# Mutating a minibinder against a TY-Chap domain protein

The target was a TY-Chap N-terminal domain-containing protein from Actinomycetes, possibly represented by just one domain. Its binding site lay across several β-strands and their adjoining loops.

Target sequence: MIWQDFEANLFSTIANFTARTVLIIGLPSEHGRTGVPFVQFAGINALYGGNTNLIAEICGENVPKDMAIFTPQQRDELKQLGFTPFEEEILWQQELPWPTTSHIIWNTVRASTLRLRDIGGIESPDLLVYKAWRYPNNGDTEADRDIGDKNLHIPELGIPREREK

Starting minibinder, 81 residues: SKRVLTPEQKAEMKEVVEFVMRLAERLEAGEDIDALLAEFERKYGPYLIPEEMKKVSRALHRSGGHDPEFHEALLESILGV

Predicted structure:
Amino acid sequence: MIWQDFEANLFSTIANFTARTVLIIGLPSEHGRTGVPFVQFAGINALYGGNTNLIAEICGENVPKDMAIFTPQQRDELKQLGFTPFEEEILWQQELPWPTTSHIIWNTVRASTLRLRDIGGIESPDLLVYKAWRYPNNGDTEADRDIGDKNLHIPELGIPREREK
Amino acid sequence: SKRVLTPEQKAEMKEVVEFVMRLAERLEAGEDIDALLAEFERKYGPYLIPEEMKKVSRALHRSGGHDPEFHEALLESILGV
Repeated sequence: MIWQDFEANLFSTIANFTARTVLIIGLPSEHGRTGVPFVQFAGINALYGGNTNLIAEICGENVPKDMAIFTPQQRDELKQLGFTPFEEEILWQQELPWPTTSHIIWNTVRASTLRLRDIGGIESPDLLVYKAWRYPNNGDTEADRDIGDKNLHIPELGIPREREK
Repeated sequence: SKRVLTPEQKAEMKEVVEFVMRLAERLEAGEDIDALLAEFERKYGPYLIPEEMKKVSRALHRSGGHDPEFHEALLESILGV
């Protein structure tokens, strides 16, 4: 798979993202550590009945024990794509009201490949794996109940799911 | 921007971090994330601004995908410890 195919697959995945769902894409985990670099997405219902938001996050410069160097140009590009440094550059974050526009989703996809390919030096998306899950929710009505899924499958990403620990 | 905290305030914030780490364990055990967040807000809501509450919620949503060291560091940054 080439990076353009991965970008199209990620766009489609983000466009169809749902509440209480988490997706993390990166290199395989080593020795119980989170794979670095990574990008991640969470569909979050606002606490206390607010709108669903999508939180998009890019692995930052200051991830514990896995520091990275971003150039000023790369930091400027992330800002132009709508991301801001989050929590002392442990992450870069964009909060997206949901639903959002295709343009913003494409910017999110480009920030992801900027981090994985350009900053991270990952030569091919074939090196990537994902983790995904959906949290359970009792719901306000029986129709809204969700038992969750600890091992969510997203075959449309075109990369393998990292095995459960 | 990191807060400047007294030693007593830092100890209080470390207790909050520990409490959230225990919530993350209960979340992995299958407890309802909205119920866990309601418990957290009931205990610590008077002491946190709404933005901090949102950041803790986001961190808890990710606790299953990151190692405990990453999660703890993120919570400490959020709470200014």

The site mixed nonpolar and aromatic residues, including Phe38, Ile90, Leu91 and Tyr135, with the acidic Glu57, Glu87 and Glu95. The binder met it mainly through helices 3 and 4 and the loop between them. All structures were computer models, and all effects on binding were predicted rather than measured. Each variant was made from, and compared with, the current lead, meaning the best design up to that point.

## Leucine 27 to proline

The leucine 27 to proline variant had far weaker predicted binding than the starting design. In helix 1, Leu27 had rested against the target's Tyr135; with proline, the binder could not be placed reliably. Proline lacks a backbone amide hydrogen, so it may have disturbed the helix as well as removing that contact.

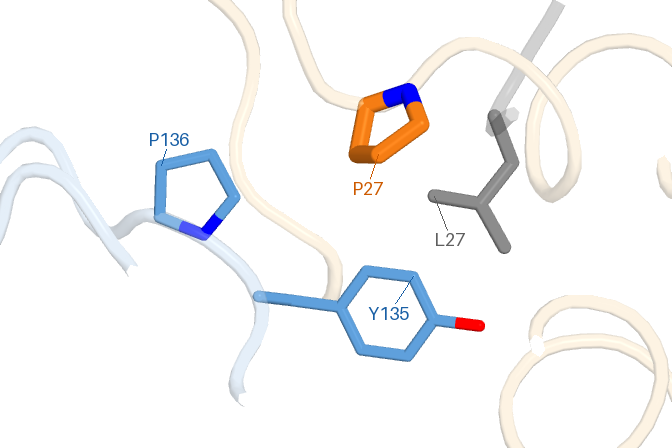
Leucine 27 to proline beside target Tyr135 and Pro136, with the old side chain gray, the new one orange and target residues blue. The close-ups each come from a single predicted structure, whose polar contacts are dashed; some don't hold up in repeat predictions, and the text doesn't count them.

## Glutamate 72 to arginine

After mutation of glutamate 72 to arginine, predicted affinity was higher, and this variant became the current lead. Neither side chain at this helix 4 position touched the target consistently. Elsewhere, binder Asp32 gained a hydrogen bond to target Asn138, but the contacts did not explain why the charge reversal helped.

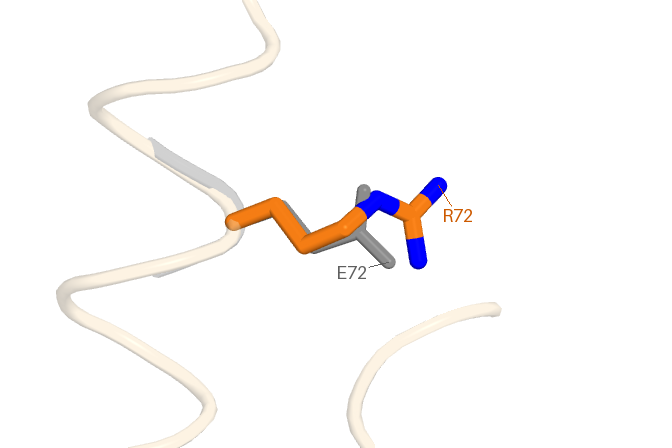
Glutamate 72 to arginine, with no target residue near enough to draw.

## Glutamate 41 to leucine

Carrying glutamate 41 to leucine, the binder was expected to attach far less firmly. Glu41, in helix 2, had lain against target Tyr48, whereas the variant yielded no dependable complex. Leucine can also pack against a ring, so that contact alone did not explain the loss.

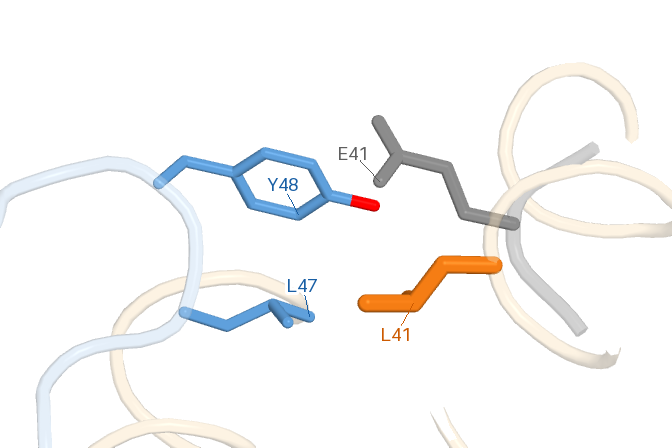
Glutamate 41 to leucine, overlaid on the earlier pose near target Leu47 and Tyr48.

## Serine 77 to methionine

For serine 77 to methionine, modelled binding was far weaker than the current lead's. Ser77, in helix 4, had hydrogen-bonded to target Glu87, and the variant's placement was uncertain. Methionine's greater bulk and lack of a hydroxyl probably suited this polar contact poorly.

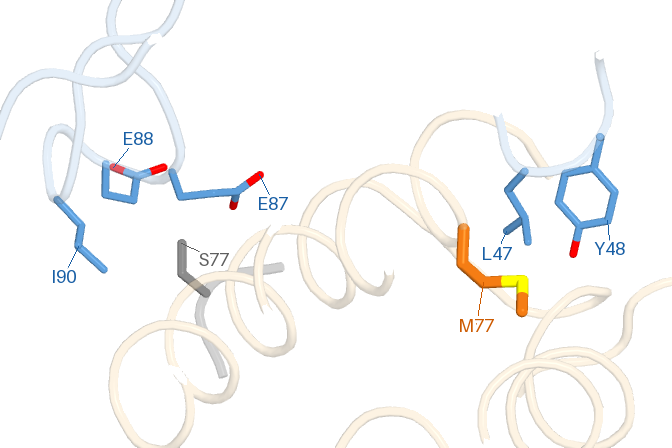
Serine 77 to methionine, overlaid on the earlier pose near target Glu87, Glu88 and Ile90.

## Leucine 74 to arginine

Changing leucine 74 to arginine lowered predicted affinity sharply. Leu74, in helix 4, had packed against target Glu87 and Leu91. Arginine instead formed a salt bridge with target Glu57, while binder Glu41, Lys54 and His66 lost contacts. The new charge pair apparently could not replace leucine's fit.

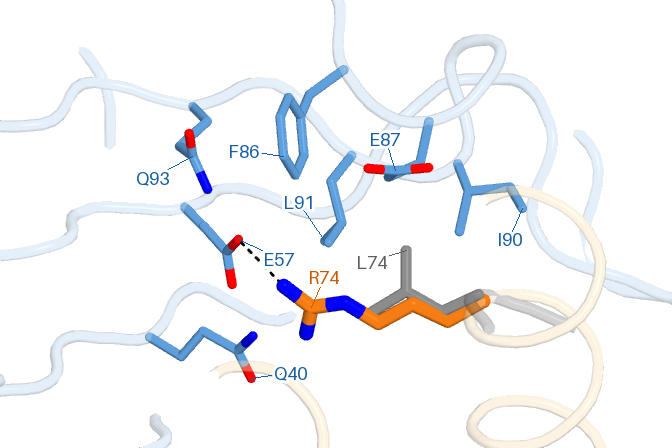
Leucine 74 to arginine among target Glu57, Glu87 and Leu91.

## Leucine 74 to asparagine

With leucine 74 changed to asparagine, the binder was predicted to hold far less firmly. Asparagine only grazed target Glu87, Ile90 and Leu91. Although close to leucine in shape, its polar amide probably made a poor partner for this largely nonpolar patch.

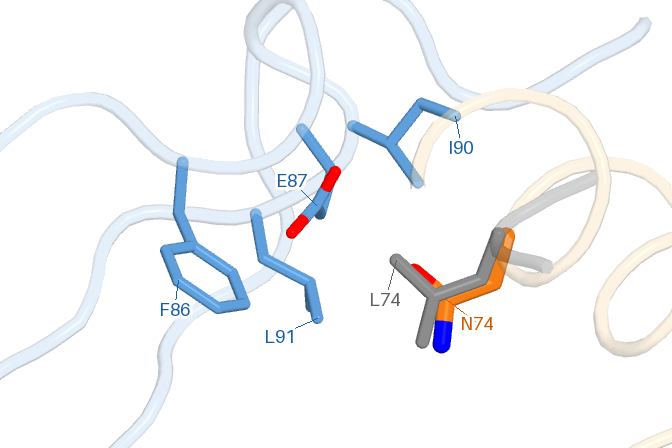
Leucine 74 to asparagine beside target Glu87, Ile90 and Leu91.

## Serine 77 to aspartate

The serine 77 to aspartate variant showed much weaker computed binding than the current lead. Aspartate touched target Glu87, Glu88 and Ile90, but the hydrogen bonds to Glu87 from binder Ser77 and the Ile78 backbone disappeared. Losing a donor and adding negative charge beside glutamates were plausible causes.

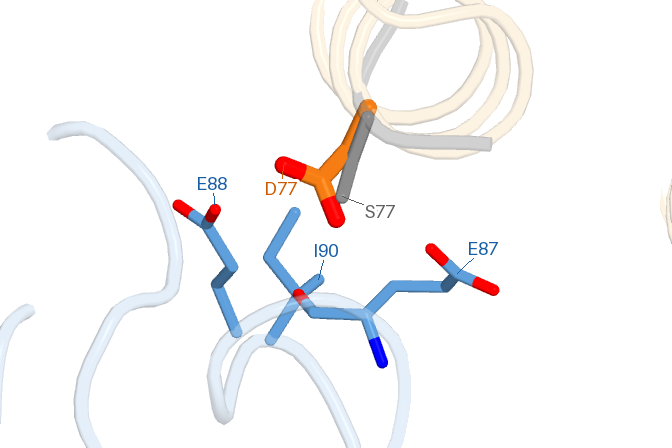
Serine 77 to aspartate beside target Glu87, Glu88 and Ile90.

## Aspartate 67 to methionine

After aspartate 67 to methionine, predicted affinity was far lower. From the loop before helix 4, Asp67 had touched target Arg33 and hydrogen-bonded with target Thr34. No reliable bound arrangement emerged with methionine, perhaps because its side chain could not reproduce aspartate's bond to the target backbone.

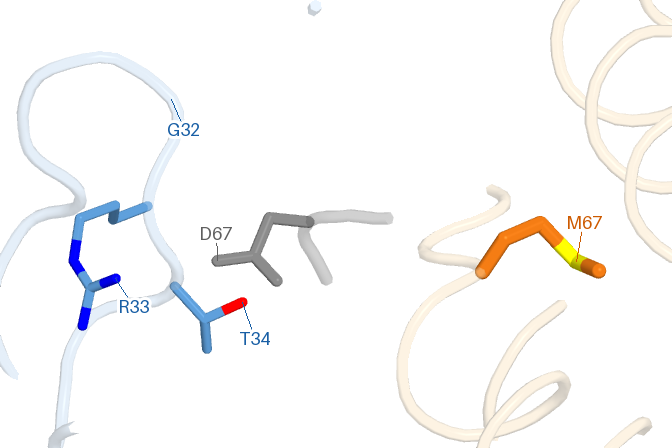
Aspartate 67 to methionine, overlaid on the earlier pose near target Arg33 and Thr34.

## Arginine 58 to serine

Carrying arginine 58 to serine, the binder was expected to attach about as firmly, and the current lead stayed. Arg58, in helix 3, had packed against target Ile44 and Ile55 and formed a salt bridge with target Glu95. Serine merely brushed the isoleucines, suggesting that arginine's contacts brought little net benefit.

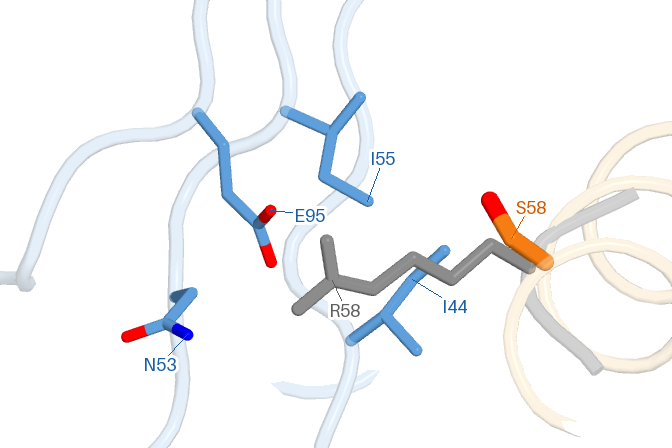
Arginine 58 to serine near target Ile44, Ile55 and Glu95.

## Leucine 37 to proline

Predicted binding of the leucine 37 to proline variant was on par with the current lead's, and it was not kept. Neither residue made lasting contact with the target, although contacts shifted elsewhere. Those shifts did not explain why helix 2 tolerated proline here.

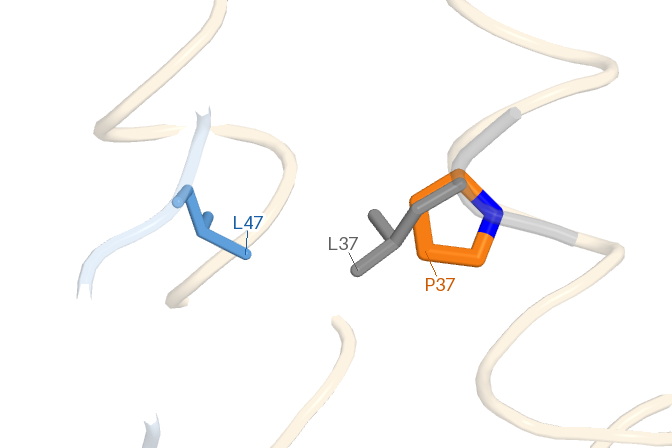
Leucine 37 to proline near target Leu47.

## Histidine 66 to tyrosine

After histidine 66 to tyrosine, computed affinity was lower. The loop histidine had nestled against target Ile24, Thr34 and Phe38 and hydrogen-bonded to Thr34 and Gln40. Tyrosine retained only Gln40 as a partner, so its larger ring may have fitted the space less well.

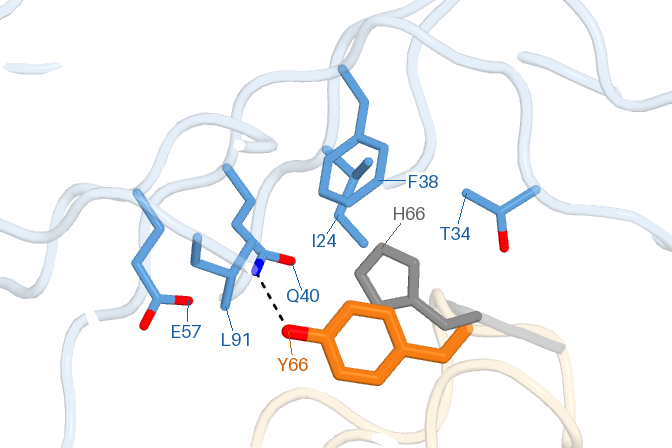
Histidine 66 to tyrosine among target Ile24, Thr34, Phe38 and Gln40.

## Lysine 2 to isoleucine

With lysine 2 changed to isoleucine, the binder was predicted to attach less firmly. Lys2, in the N-terminal loop, had formed a salt bridge with target Glu88, whereas isoleucine found no steady partner. New contacts from binder Asp34 and Pro50 apparently did not compensate for the missing charge.

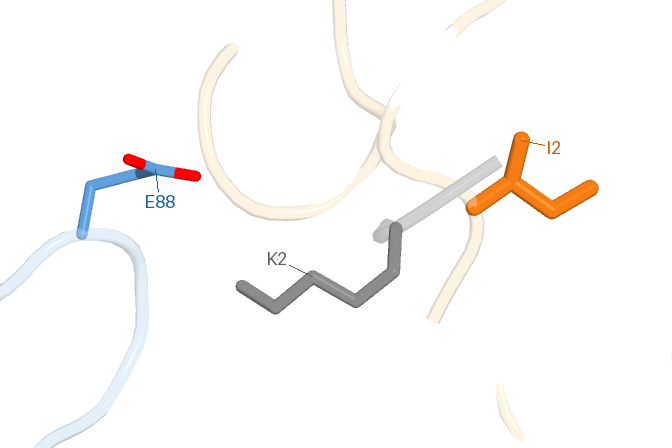
Lysine 2 to isoleucine near target Glu88.

## Leucine 74 to proline

For leucine 74 to proline, modelled binding was far weaker than the current lead's. Proline scarcely reached target Glu87 and Ile90 and missed Leu91, while binder Phe70 lost its contact with Ile90. Shorter reach and distortion of helix 4 may both have contributed.

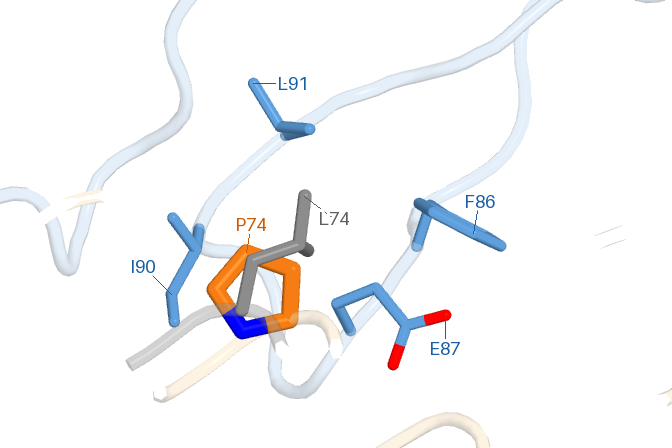
Leucine 74 to proline beside target Glu87, Ile90 and Leu91.

## Phenylalanine 70 to isoleucine

Changing phenylalanine 70 to isoleucine left predicted affinity about the same, and the mutation was not retained. Phe70, in helix 4, had covered target Phe38, Val63 and Ile90; isoleucine met Val63 and Pro64. One nonpolar contact surface seemed able to substitute for another.

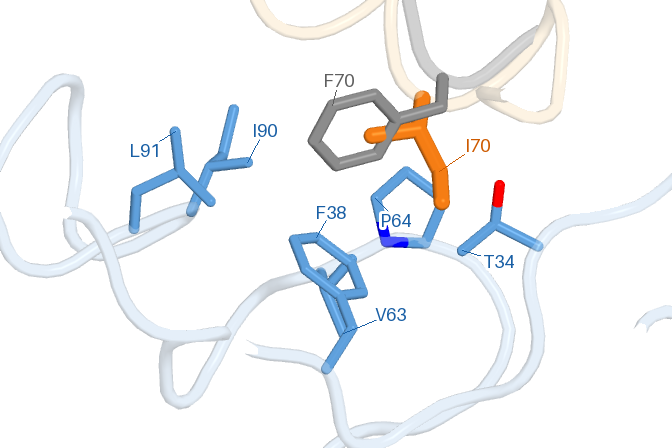
Phenylalanine 70 to isoleucine among target Phe38, Val63, Pro64 and Ile90.

## Leucine 74 to tyrosine

Carrying leucine 74 to tyrosine, the binder was expected to hold much less firmly. Tyrosine packed against target Ile90 and Leu91 but no longer against Glu87, which also lost its hydrogen bond to the backbone of binder Ile78. Together, the replacements here suggested that leucine's size and shape mattered alongside its nonpolar character.

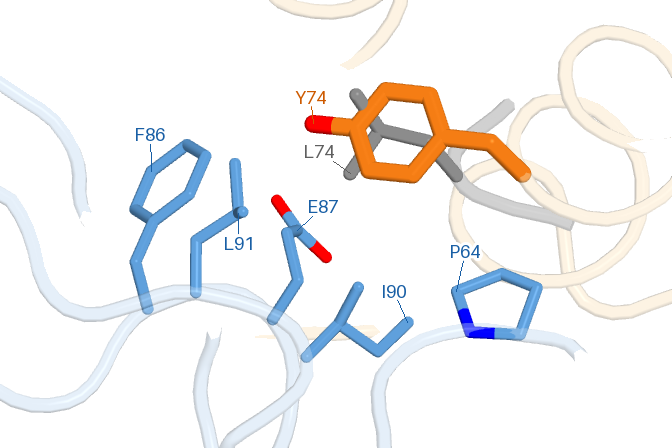
Leucine 74 to tyrosine beside target Glu87, Ile90 and Leu91.

## Histidine 61 to phenylalanine

The histidine 61 to phenylalanine variant had stronger predicted binding than the current lead and replaced it. His61, in helix 3, had touched target Ile44 and made a backbone hydrogen bond to target Tyr135. Phenylalanine kept both and added packing against the target's Arg20, Val22, Ala42 and Tyr135. Covering this largely nonpolar patch probably outweighed losses elsewhere, including salt bridges from binder Lys2 and Lys54.

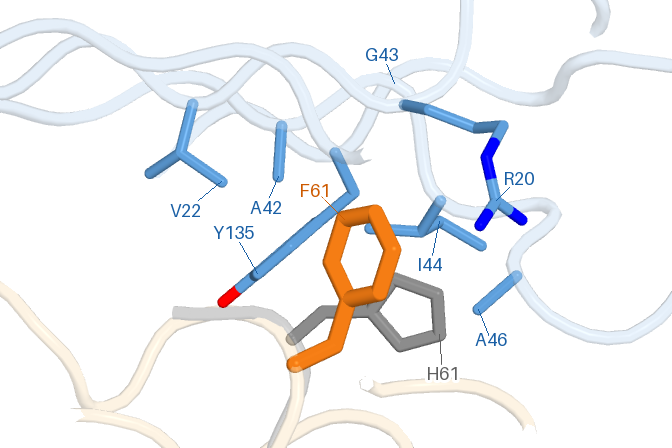
Histidine 61 to phenylalanine among target Arg20, Val22, Ala42, Ile44 and Tyr135.

## Aspartate 34 to methionine

After aspartate 34 to methionine, computed affinity was essentially unchanged, so the current lead stood. This helix 2 position exchanged a salt bridge with target Arg20 for packing against target Leu47. With contacts also gained by the binder loop around His66, the changes apparently balanced.

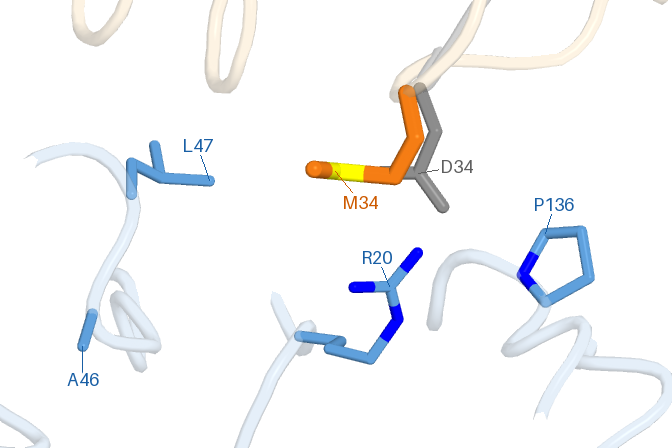
Aspartate 34 to methionine near target Arg20 and Leu47.

## Valine 4 to proline

With valine 4 changed to proline, the binder was predicted to attach about as firmly, and the mutation was not adopted. Neither residue engaged the target steadily, and the N-terminal loop presumably accommodated proline easily.

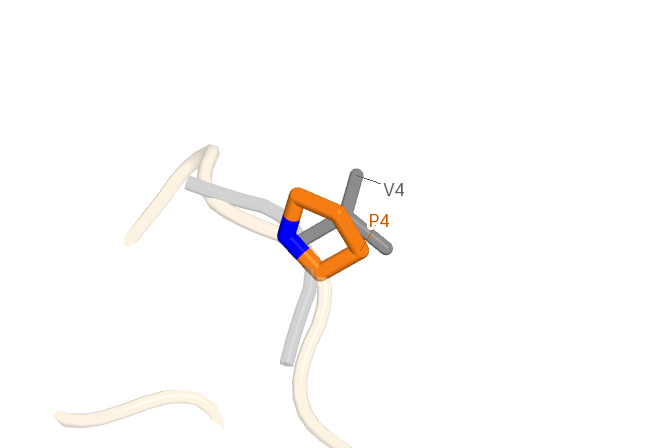
Valine 4 to proline, with no target residue near enough to draw.

## The final design and the target's preferences

The best design combined glutamate 72 to arginine with histidine 61 to phenylalanine. Its interface was modelled with confidence, and its predicted binding was far stronger than the starting design's.

Final sequence: SKRVLTPEQKAEMKEVVEFVMRLAERLEAGEDIDALLAEFERKYGPYLIPEEMKKVSRALFRSGGHDPEFHRALLESILGV

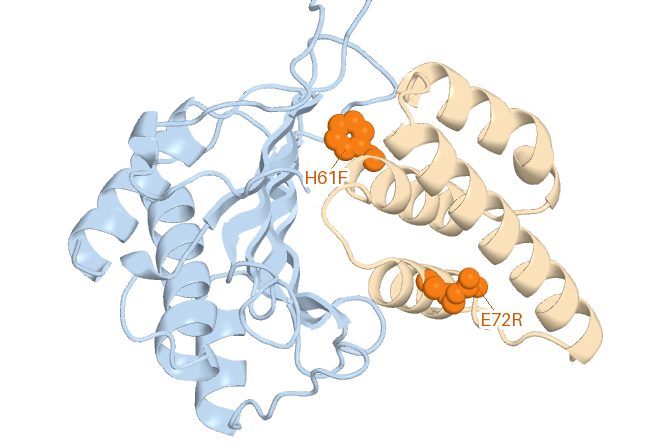
The final complex, with the target pale blue, the binder pale orange and the mutated side chains as orange spheres.

The predictions favored phenylalanine at binder position 61, over target Val22, Ala42 and Ile44, and leucine at 74, against target Glu87 and Leu91. Around these, they preferred specific polar partners: a small hydroxyl at 77 for target Glu87, and histidine at 66 with aspartate at 67 in the loop. Lysine at 2 and arginine at 72 were also favored, the latter without a direct contact to explain it.

Binder positions 4, 34, 37, 58 and 70 each tolerated the one replacement tried, so a visible contact was not always a necessary one. The predictions argued against charged, polar, aromatic or proline replacements at 74, bulk or negative charge at 77, tyrosine at 66, methionine at 67, proline at 27 and leucine at 41.